The target is an RNase H type-1 domain-containing protein from Sphingomonas, and the sequence used here may be a single domain of it: MKVFFDGGCRPAGMEWAVVIAGRAQFGDDLGPGTSMAAEWLALLAAIRLADAQGIDDPLFLGDAAAVIQQATGKVRCPSACRPYFEALPRPGSSLRIRYLRRTQNLAGIALDARRL

The binder is a nanobody (VHH) with this starting sequence: AVQLQASGGGFVQPGGSLRLSCAASGFTFVIMNMGWFRQAPGKEREFVSYISNLLGTTYYADSVKGRFTISRDNSKNTVYLQMNSLRAEDTATYYCAKGNLYFRLTKPSEVDYWGQGTQVTVSS

The two are predicted to dock like this:
Amino acid sequence: MKVFFDGGCRPAGMEWAVVIAGRAQFGDDLGPGTSMAAEWLALLAAIRLADAQGIDDPLFLGDAAAVIQQATGKVRCPSACRPYFEALPRPGSSLRIRYLRRTQNLAGIALDARRL
Amino acid sequence: AVQLQASGGGFVQPGGSLRLSCAASGFTFVIMNMGWFRQAPGKEREFVSYISNLLGTTYYADSVKGRFTISRDNSKNTVYLQMNSLRAEDTATYYCAKGNLYFRLTKPSEVDYWGQGTQVTVSS
Repeated sequence: MKVFFDGGCRPAGMEWAVVIAGRAQFGDDLGPGTSMAAEWLALLAAIRLADAQGIDDPLFLGDAAAVIQQATGKVRCPSACRPYFEALPRPGSSLRIRYLRRTQNLAGIALDARRL
Repeated sequence: AVQLQASGGGFVQPGGSLRLSCAASGFTFVIMNMGWFRQAPGKEREFVSYISNLLGTTYYADSVKGRFTISRDNSKNTVYLQMNSLRAEDTATYYCAKGNLYFRLTKPSEVDYWGQGTQVTVSS
């Protein structure tokens, strides 16, 4: 089952959206941060939501290529992001995390629509 | 270094209210379950409440449901416990607790780090 994730950073703070089976869930009030930190938080939220819903063999989809490469072990995680990397419940190489274009990311579309 | 600094304890009459605060530092607050435990003299530490990371789901011991409300402010790295309709049985030292990424936070064995306690005394 596809699990879309997107993170963003507004002046009010970091936020995330996760879309599973056409349903969007959101997090806000995450405090100040960066777009990369918000994307990491979105990935972590997606994994926790998929686990909580008992989704078998989830496919995580996002447009944050750097976060995906860090999480899957393709590149070294920067020290600033290490706490998020260590928060993964399983080795990122064992998770199915794939890149998709921003225009195809349902979580990004949902997050943008919420701001309007 | 992890620091959890609890405050807001004190003396209150039955039926009164108190609000506990726990200021956290030394870890990435938003990704950790945070909670409150309490210990009356001669008793084991017992679960009071916790709030999950990221999703913000709240959990309560049966003895405090409907009277206590846990919340968190991720911009201030602070967790709160609003205690209403206090009873003599609520008299205890209250401990802020940091969980880890994987466990519920309902047993002392699930606590990663304990704060220093703050005393709550409910008496006529």

Residues are numbered sequentially along each chain, not by an antibody scheme. The site on the target includes the helical residues L41, L44, A45, I47, R48 and L49, and a second helical group, P83, Y84 and A87. A strand contributes W16, and loops contribute D29 through P32 and P89. All structures and binding effects described here are computed rather than measured. Each round alters the current lead, which at first is the starting nanobody.

Round 1 tests N53V/L54R/Y102N. In the binder's CDR2, N53 grazes target R48 and L54 rests against target L41, L44 and A45. In CDR3, Y102 contacts target L88 and P89 and hydrogen-bonds to the L88 backbone. The predicted outcome for target engagement is a loss. The variant cannot be placed reliably on the target, so the cause is uncertain, though a charge among aliphatic side chains and the removal of an aromatic ring could both be costly.

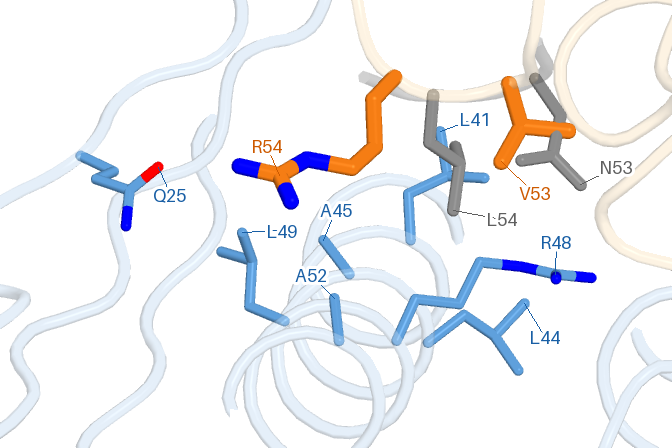
L54R and N53V are laid onto the lead's pose near target L41, L44, A45 and R48, with old side chains gray, new ones orange and target residues blue. In every panel, a dashed line is a polar contact in that particular model; the description keeps to bonds found in a majority of the models.

Round 2 makes the single change L54I, at the leucine facing target L41, L44 and A45. In this variant the modelled interaction is greatly strengthened, and it becomes the current lead. I54 keeps those neighbors and adds target R48, while the backbone of binder L101 loses its hydrogen bond to that arginine. Isoleucine branches closer to the backbone than leucine does, which may fit the helix better in this version of CDR2.

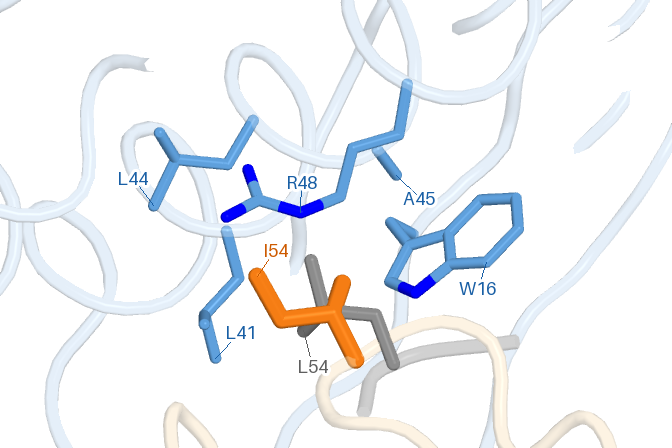
L54I is shown with target W16, L41, L44, A45 and R48.

Round 3 introduces L101P in CDR3, where the leucine touches target E86 and A87. The resulting sequence is predicted to bind much more loosely and is set aside. P101 retains target A87 and accepts a backbone hydrogen bond from target R48. Elsewhere, binder V30 leaves target L30, binder L55 leaves target A45, and framework N74 loses its hydrogen bond to the backbone of target D29. These scattered losses suggest that, in this background, proline shifts how the whole nanobody sits.

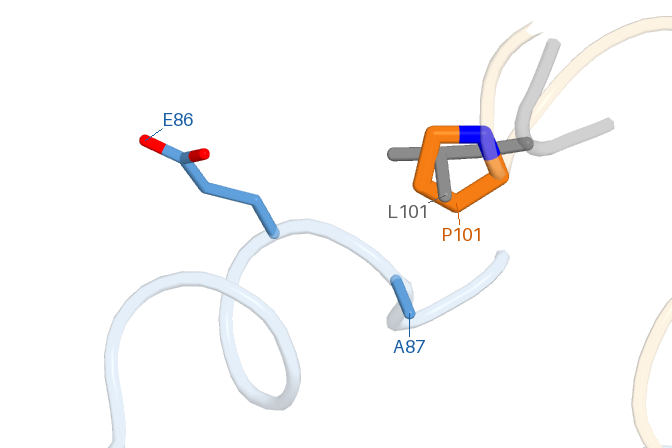
L101P is shown beside target E86 and A87.

Round 4 tests L55F, at a CDR2 leucine nestled among target W16, A45, R48 and L49. The binder bearing it is predicted to underperform the current lead. F55 reaches the same residues, but binder I54 trades target A45 for W16, and binder Y102 loses target A87 and a hydrogen bond to the backbone of target E86. The larger ring probably fits only by displacing other parts of the interface.

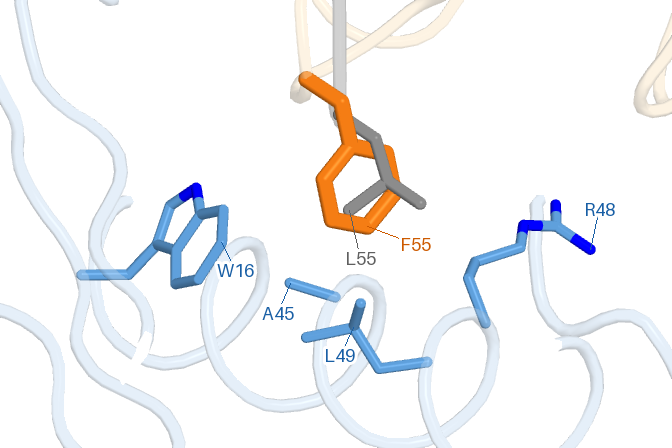
L55F is shown among target W16, A45, R48 and L49.

Round 5 combines S52E/N53G/I54L in CDR2. S52 has no consistent target partner, N53 hydrogen-bonds to target R48, and I54 touches target L41, L44, A45 and R48. The computed result is improved engagement, and all three changes are carried forward. E52 forms a salt bridge with target R48, G53 makes no lasting contact, and L54 meets target L41, L44 and A45 while its backbone hydrogen-bonds to target W16. The charge pair plausibly outweighs contacts lost at target P83 and E86, but this round cannot assign the credit to one change.

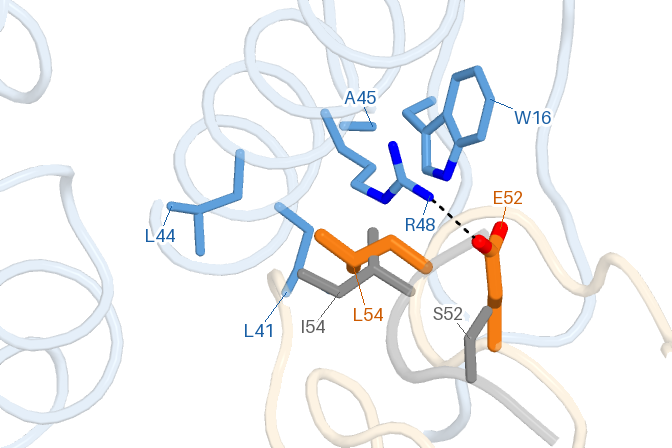
I54L and S52E are shown with target W16, L41, L44, A45 and R48.

Round 6 moves to CDR1 with V30I. The valine lies against target L30 and L41. In the variant, the predicted interaction is weakened. I30 touches only target L41, and binder L54 loses its hydrogen bond to target W16. Even one extra carbon seems to disturb the fit between the two target leucines.

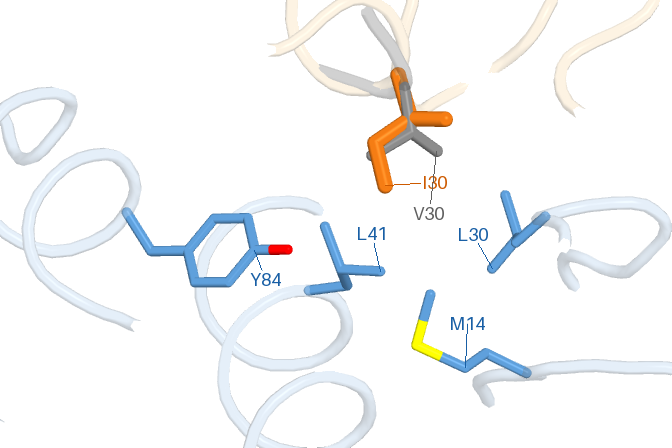
V30I is shown with target M14, L30, L41 and Y84.

Round 7 tests V30F, replacing the same valine beside target L30 and L41. This sequence is expected to bind far more loosely. No dependable structure of the complex emerges, so crowding by the rigid ring is only an inference from its size.

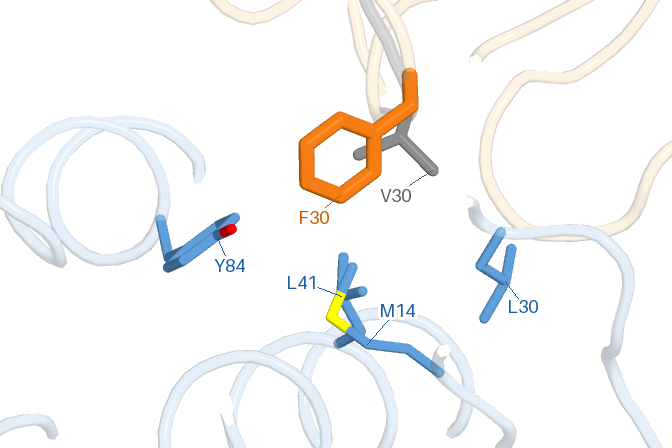
V30F is shown near target M14, L30, L41 and Y84.

Round 8 tries V30Y at the valine's contact with target L30 and L41. In the prediction, this binder falls far short of the current lead. Y30 keeps both leucines and reaches target M14, while binder I31 gains target L41. However, binder N74 leaves target L30, and hydrogen bonds to target W16 and the A87 backbone disappear. The ring appears to gain its own contacts at the expense of others.

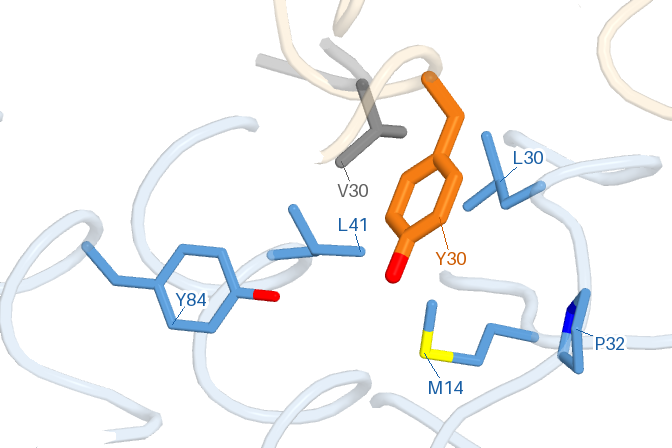
V30Y is shown with target M14, L30, P32, L41 and Y84.

Round 9 combines T28A/L54I/L55K. Binder T28, in CDR1, brushes target P83 and Y84. Binder L54 and L55 cover the target helix from L41 to L49, and both interact with target W16. The predicted outcome is a large loss of engagement, with no trustworthy binding pose. Since L54I was favorable alone in an earlier background, suspicion falls more on the lysine, which would bring a positive charge to a hydrophobic patch beside target R48.

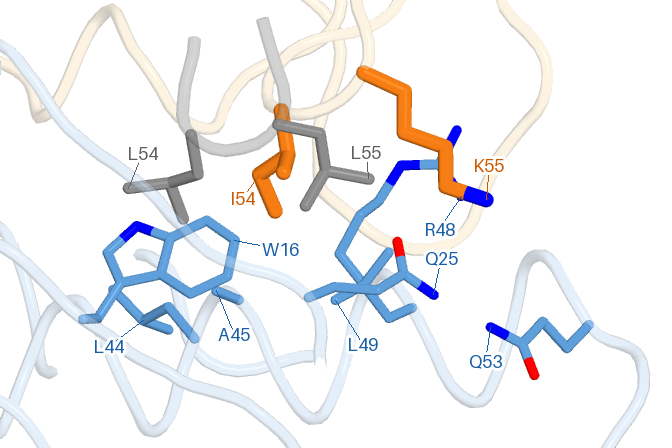
L54I and L55K are shown with target W16, L44, A45, R48 and L49.

Round 10 tests V30S, again where valine meets target L30 and L41. The modelled interaction is greatly weakened. S30 touches target L30 and hydrogen-bonds to its backbone but no longer reaches L41. Binder N74 and Y102 lose target L30 and A87 respectively, although binder I31 and L101 gain contacts. Together with the larger substitutions, this suggests that position 30 needs both the size and the nonpolar surface of valine.

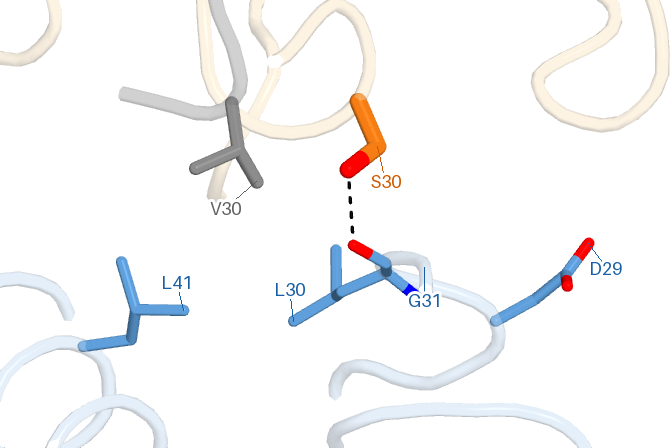
V30S is shown beside target D29, L30, G31 and L41.

Round 11 applies L101P to the current lead, whose leucine now touches target L44 and A87. The sequence containing it is predicted to bind more tightly and takes over as the lead. P101 keeps only target A87, binder T28 settles against target Y84, and binder L54 loses its hydrogen bond to target W16. These contacts do not clearly explain the gain. The background differs from round 3 only by S52E/N53G/I54L, so the backbone restraint of proline may suit one CDR2 arrangement and not the other.

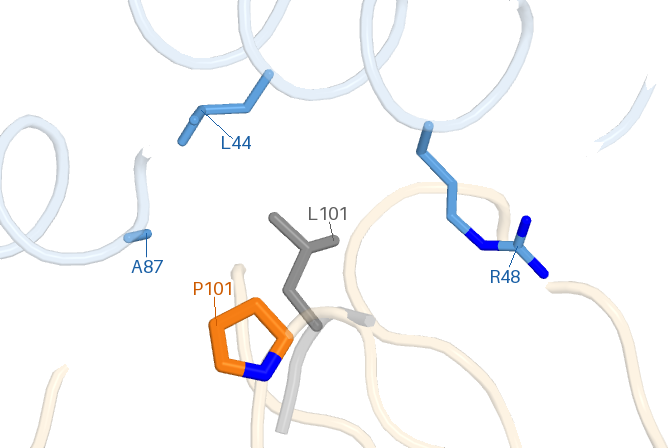
L101P is shown with target L44, R48 and A87.

Round 12 makes the change E52K, at the glutamate paired with target R48. The binder bearing it is predicted to underperform the current lead by a wide margin, and its placement on the target is unresolved. Lysine likely turns attraction into repulsion, which supports a role for the salt bridge.

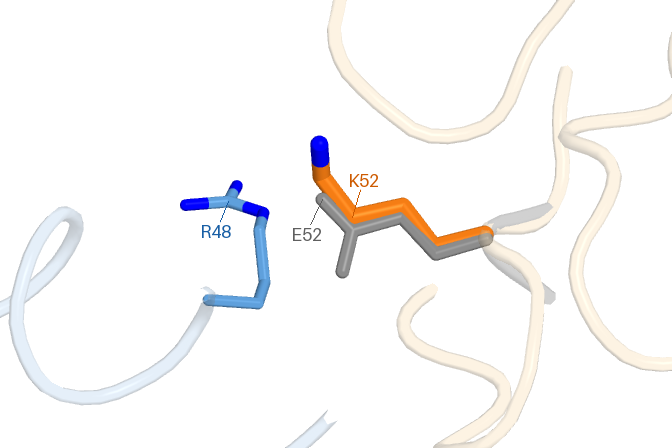
E52K is laid onto the lead's pose beside target R48.

Round 13 tests T28Y/L55W/P101F, one change in each CDR. T28 contacts target P83 and Y84, L55 contacts target W16, A45, R48 and L49, and P101 contacts target A87. The computed effect on engagement is a large loss. Three aromatic rings may add more bulk than the interface can hold, but there is no reliable pose to confirm this or single one out.

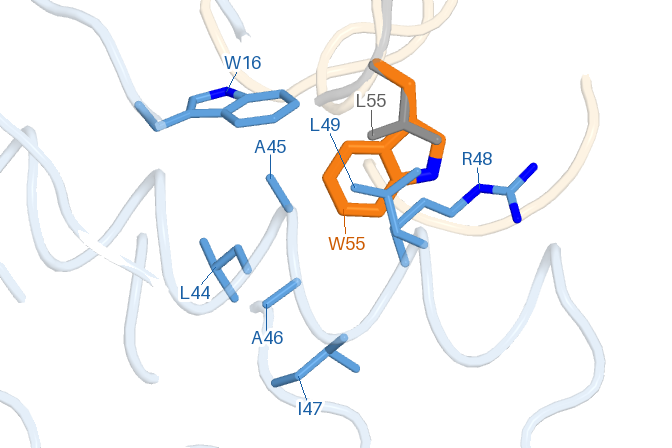
L55W is laid onto the lead's pose near target W16, A45, R48 and L49.

Round 14 combines L55Y/Y59I/Y102W. Binder L55 occupies the patch by target W16 and L49, and Y59 in CDR2 skims target R48. Binder Y102 lies against target I47, R48 and P89 and hydrogen-bonds to the backbone of target L44. In this variant the predicted interaction is weakened. Y55 retains only target L49, and I59 has no stable partner. W102 keeps the tyrosine's packing but moves its hydrogen bond to the backbone of target A87, which it also touches. Reduced packing at position 55 is a plausible cause, though it is not isolated.

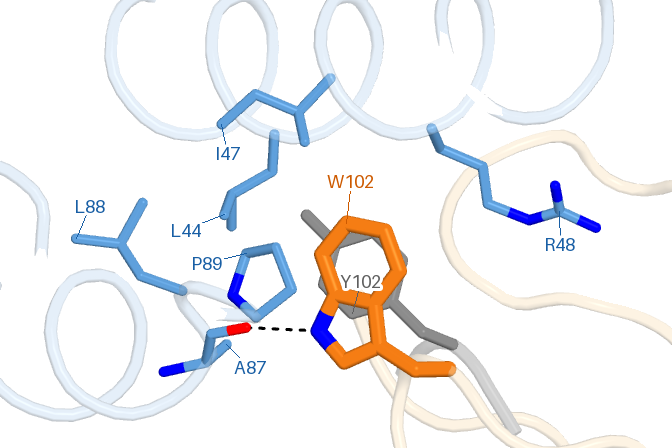
Y102W is shown with target L44, I47, R48, A87 and P89.

Round 15 tests V30K/E52L/L55N. Binder V30 meets target L30 and L41, E52 pairs with target R48, and L55 sits among target W16, A45, R48 and L49. This sequence is expected to bind much more loosely. The nanobody adopts a different pose, with K30 at target P83, L52 at target L30, and N55 against target G31 and P32, hydrogen-bonding to that loop's backbone. Removing two hydrophobic contacts and the salt bridge together probably leaves too little to hold the earlier orientation.

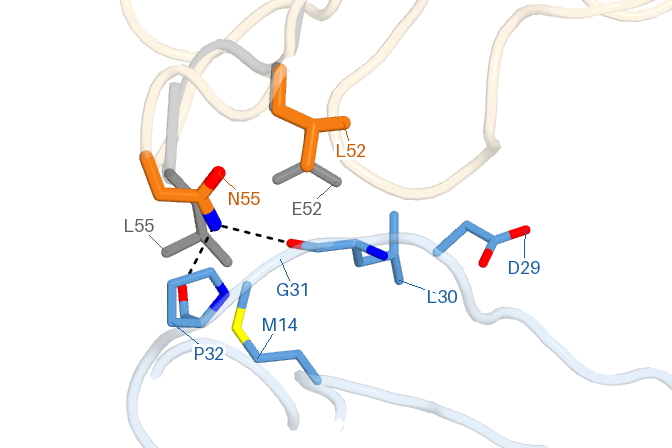
L55N and E52L are shown near target M14, D29, L30, G31 and P32, with the lead laid onto the variant's pose.

Round 16 combines T28D/L54R/L55V. Binder T28 touches target P83 and Y84, L54 touches target L44, and L55 spans target W16, A45, R48 and L49. Predicted engagement suffers a large loss, and the complex cannot be modelled with confidence. The new charges may be poorly suited to these largely nonpolar surfaces, and valine may be too short at position 55.

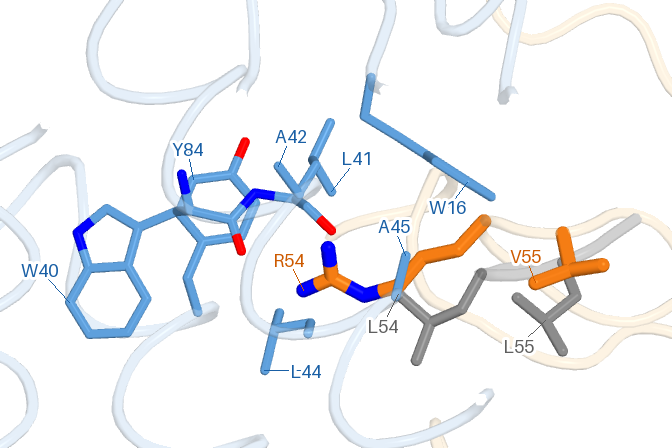
L55V and L54R are laid onto the lead's pose near target W16, L41, L44 and A45.

Round 17 tests L54E alone, at the leucine resting on target L44. In the variant, the modelled interaction is weakened. E54 instead touches target L41 and A45 and hydrogen-bonds to the A45 backbone, while binder I31 gains target P83. These contacts probably do not repay the cost of drawing a carboxylate out of water and losing target L44.

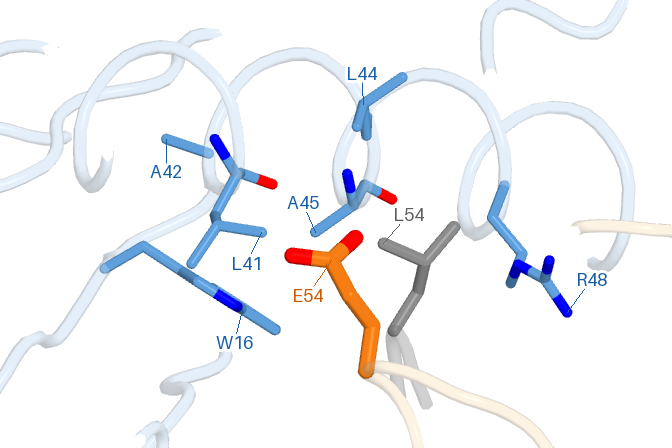
L54E is shown with target W16, L41, L44, A45 and R48.

The best design overall is the lead from round 11, which differs from the start by S52E/N53G/L101P. It is predicted to bind far better than the start, through a confidently modelled interface. Its sequence is: AVQLQASGGGFVQPGGSLRLSCAASGFTFVIMNMGWFRQAPGKEREFVSYIEGLLGTTYYADSVKGRFTISRDNSKNTVYLQMNSLRAEDTATYYCAKGNPYFRLTKPSEVDYWGQGTQVTVSS

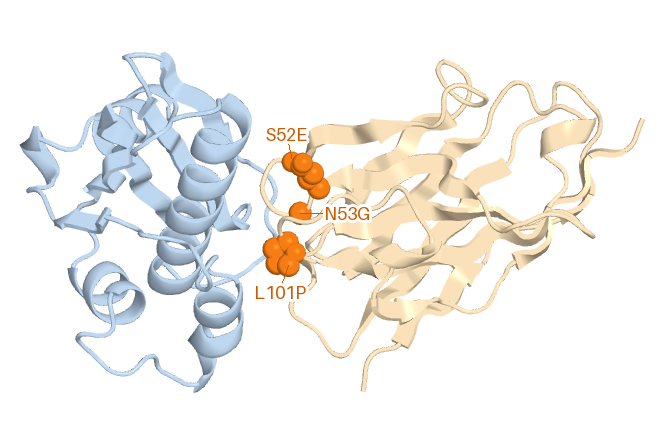
The whole complex is shown with the target pale blue, the binder pale orange, and the S52E/N53G/L101P changes as orange spheres.

For this target, the predictions favor closely sized aliphatic side chains beside a complementary charge. Binder position 30 prefers valine against target L30 and L41, and position 55 prefers leucine among target W16, A45, R48 and L49. Position 54 suits leucine or isoleucine near target L44, with isoleucine well ahead in the only direct comparison, made before E52 was present. Glutamate at binder position 52 supplies the partner for target R48.

Around this core, binder T28 and I31 cover target Y84, N74 hydrogen-bonds to the backbone of target D29, and Y102 lies against target I47, R48 and P89, although none of these binder positions is varied alone. Proline at binder position 101 is favored with the E52/G53/L54 loop but strongly disfavored with the S52/N53/I54 loop. The predictions argue against larger or polar residues at position 30, aromatic and probably polar ones at 55, a charge at 54, and a positive charge at 52.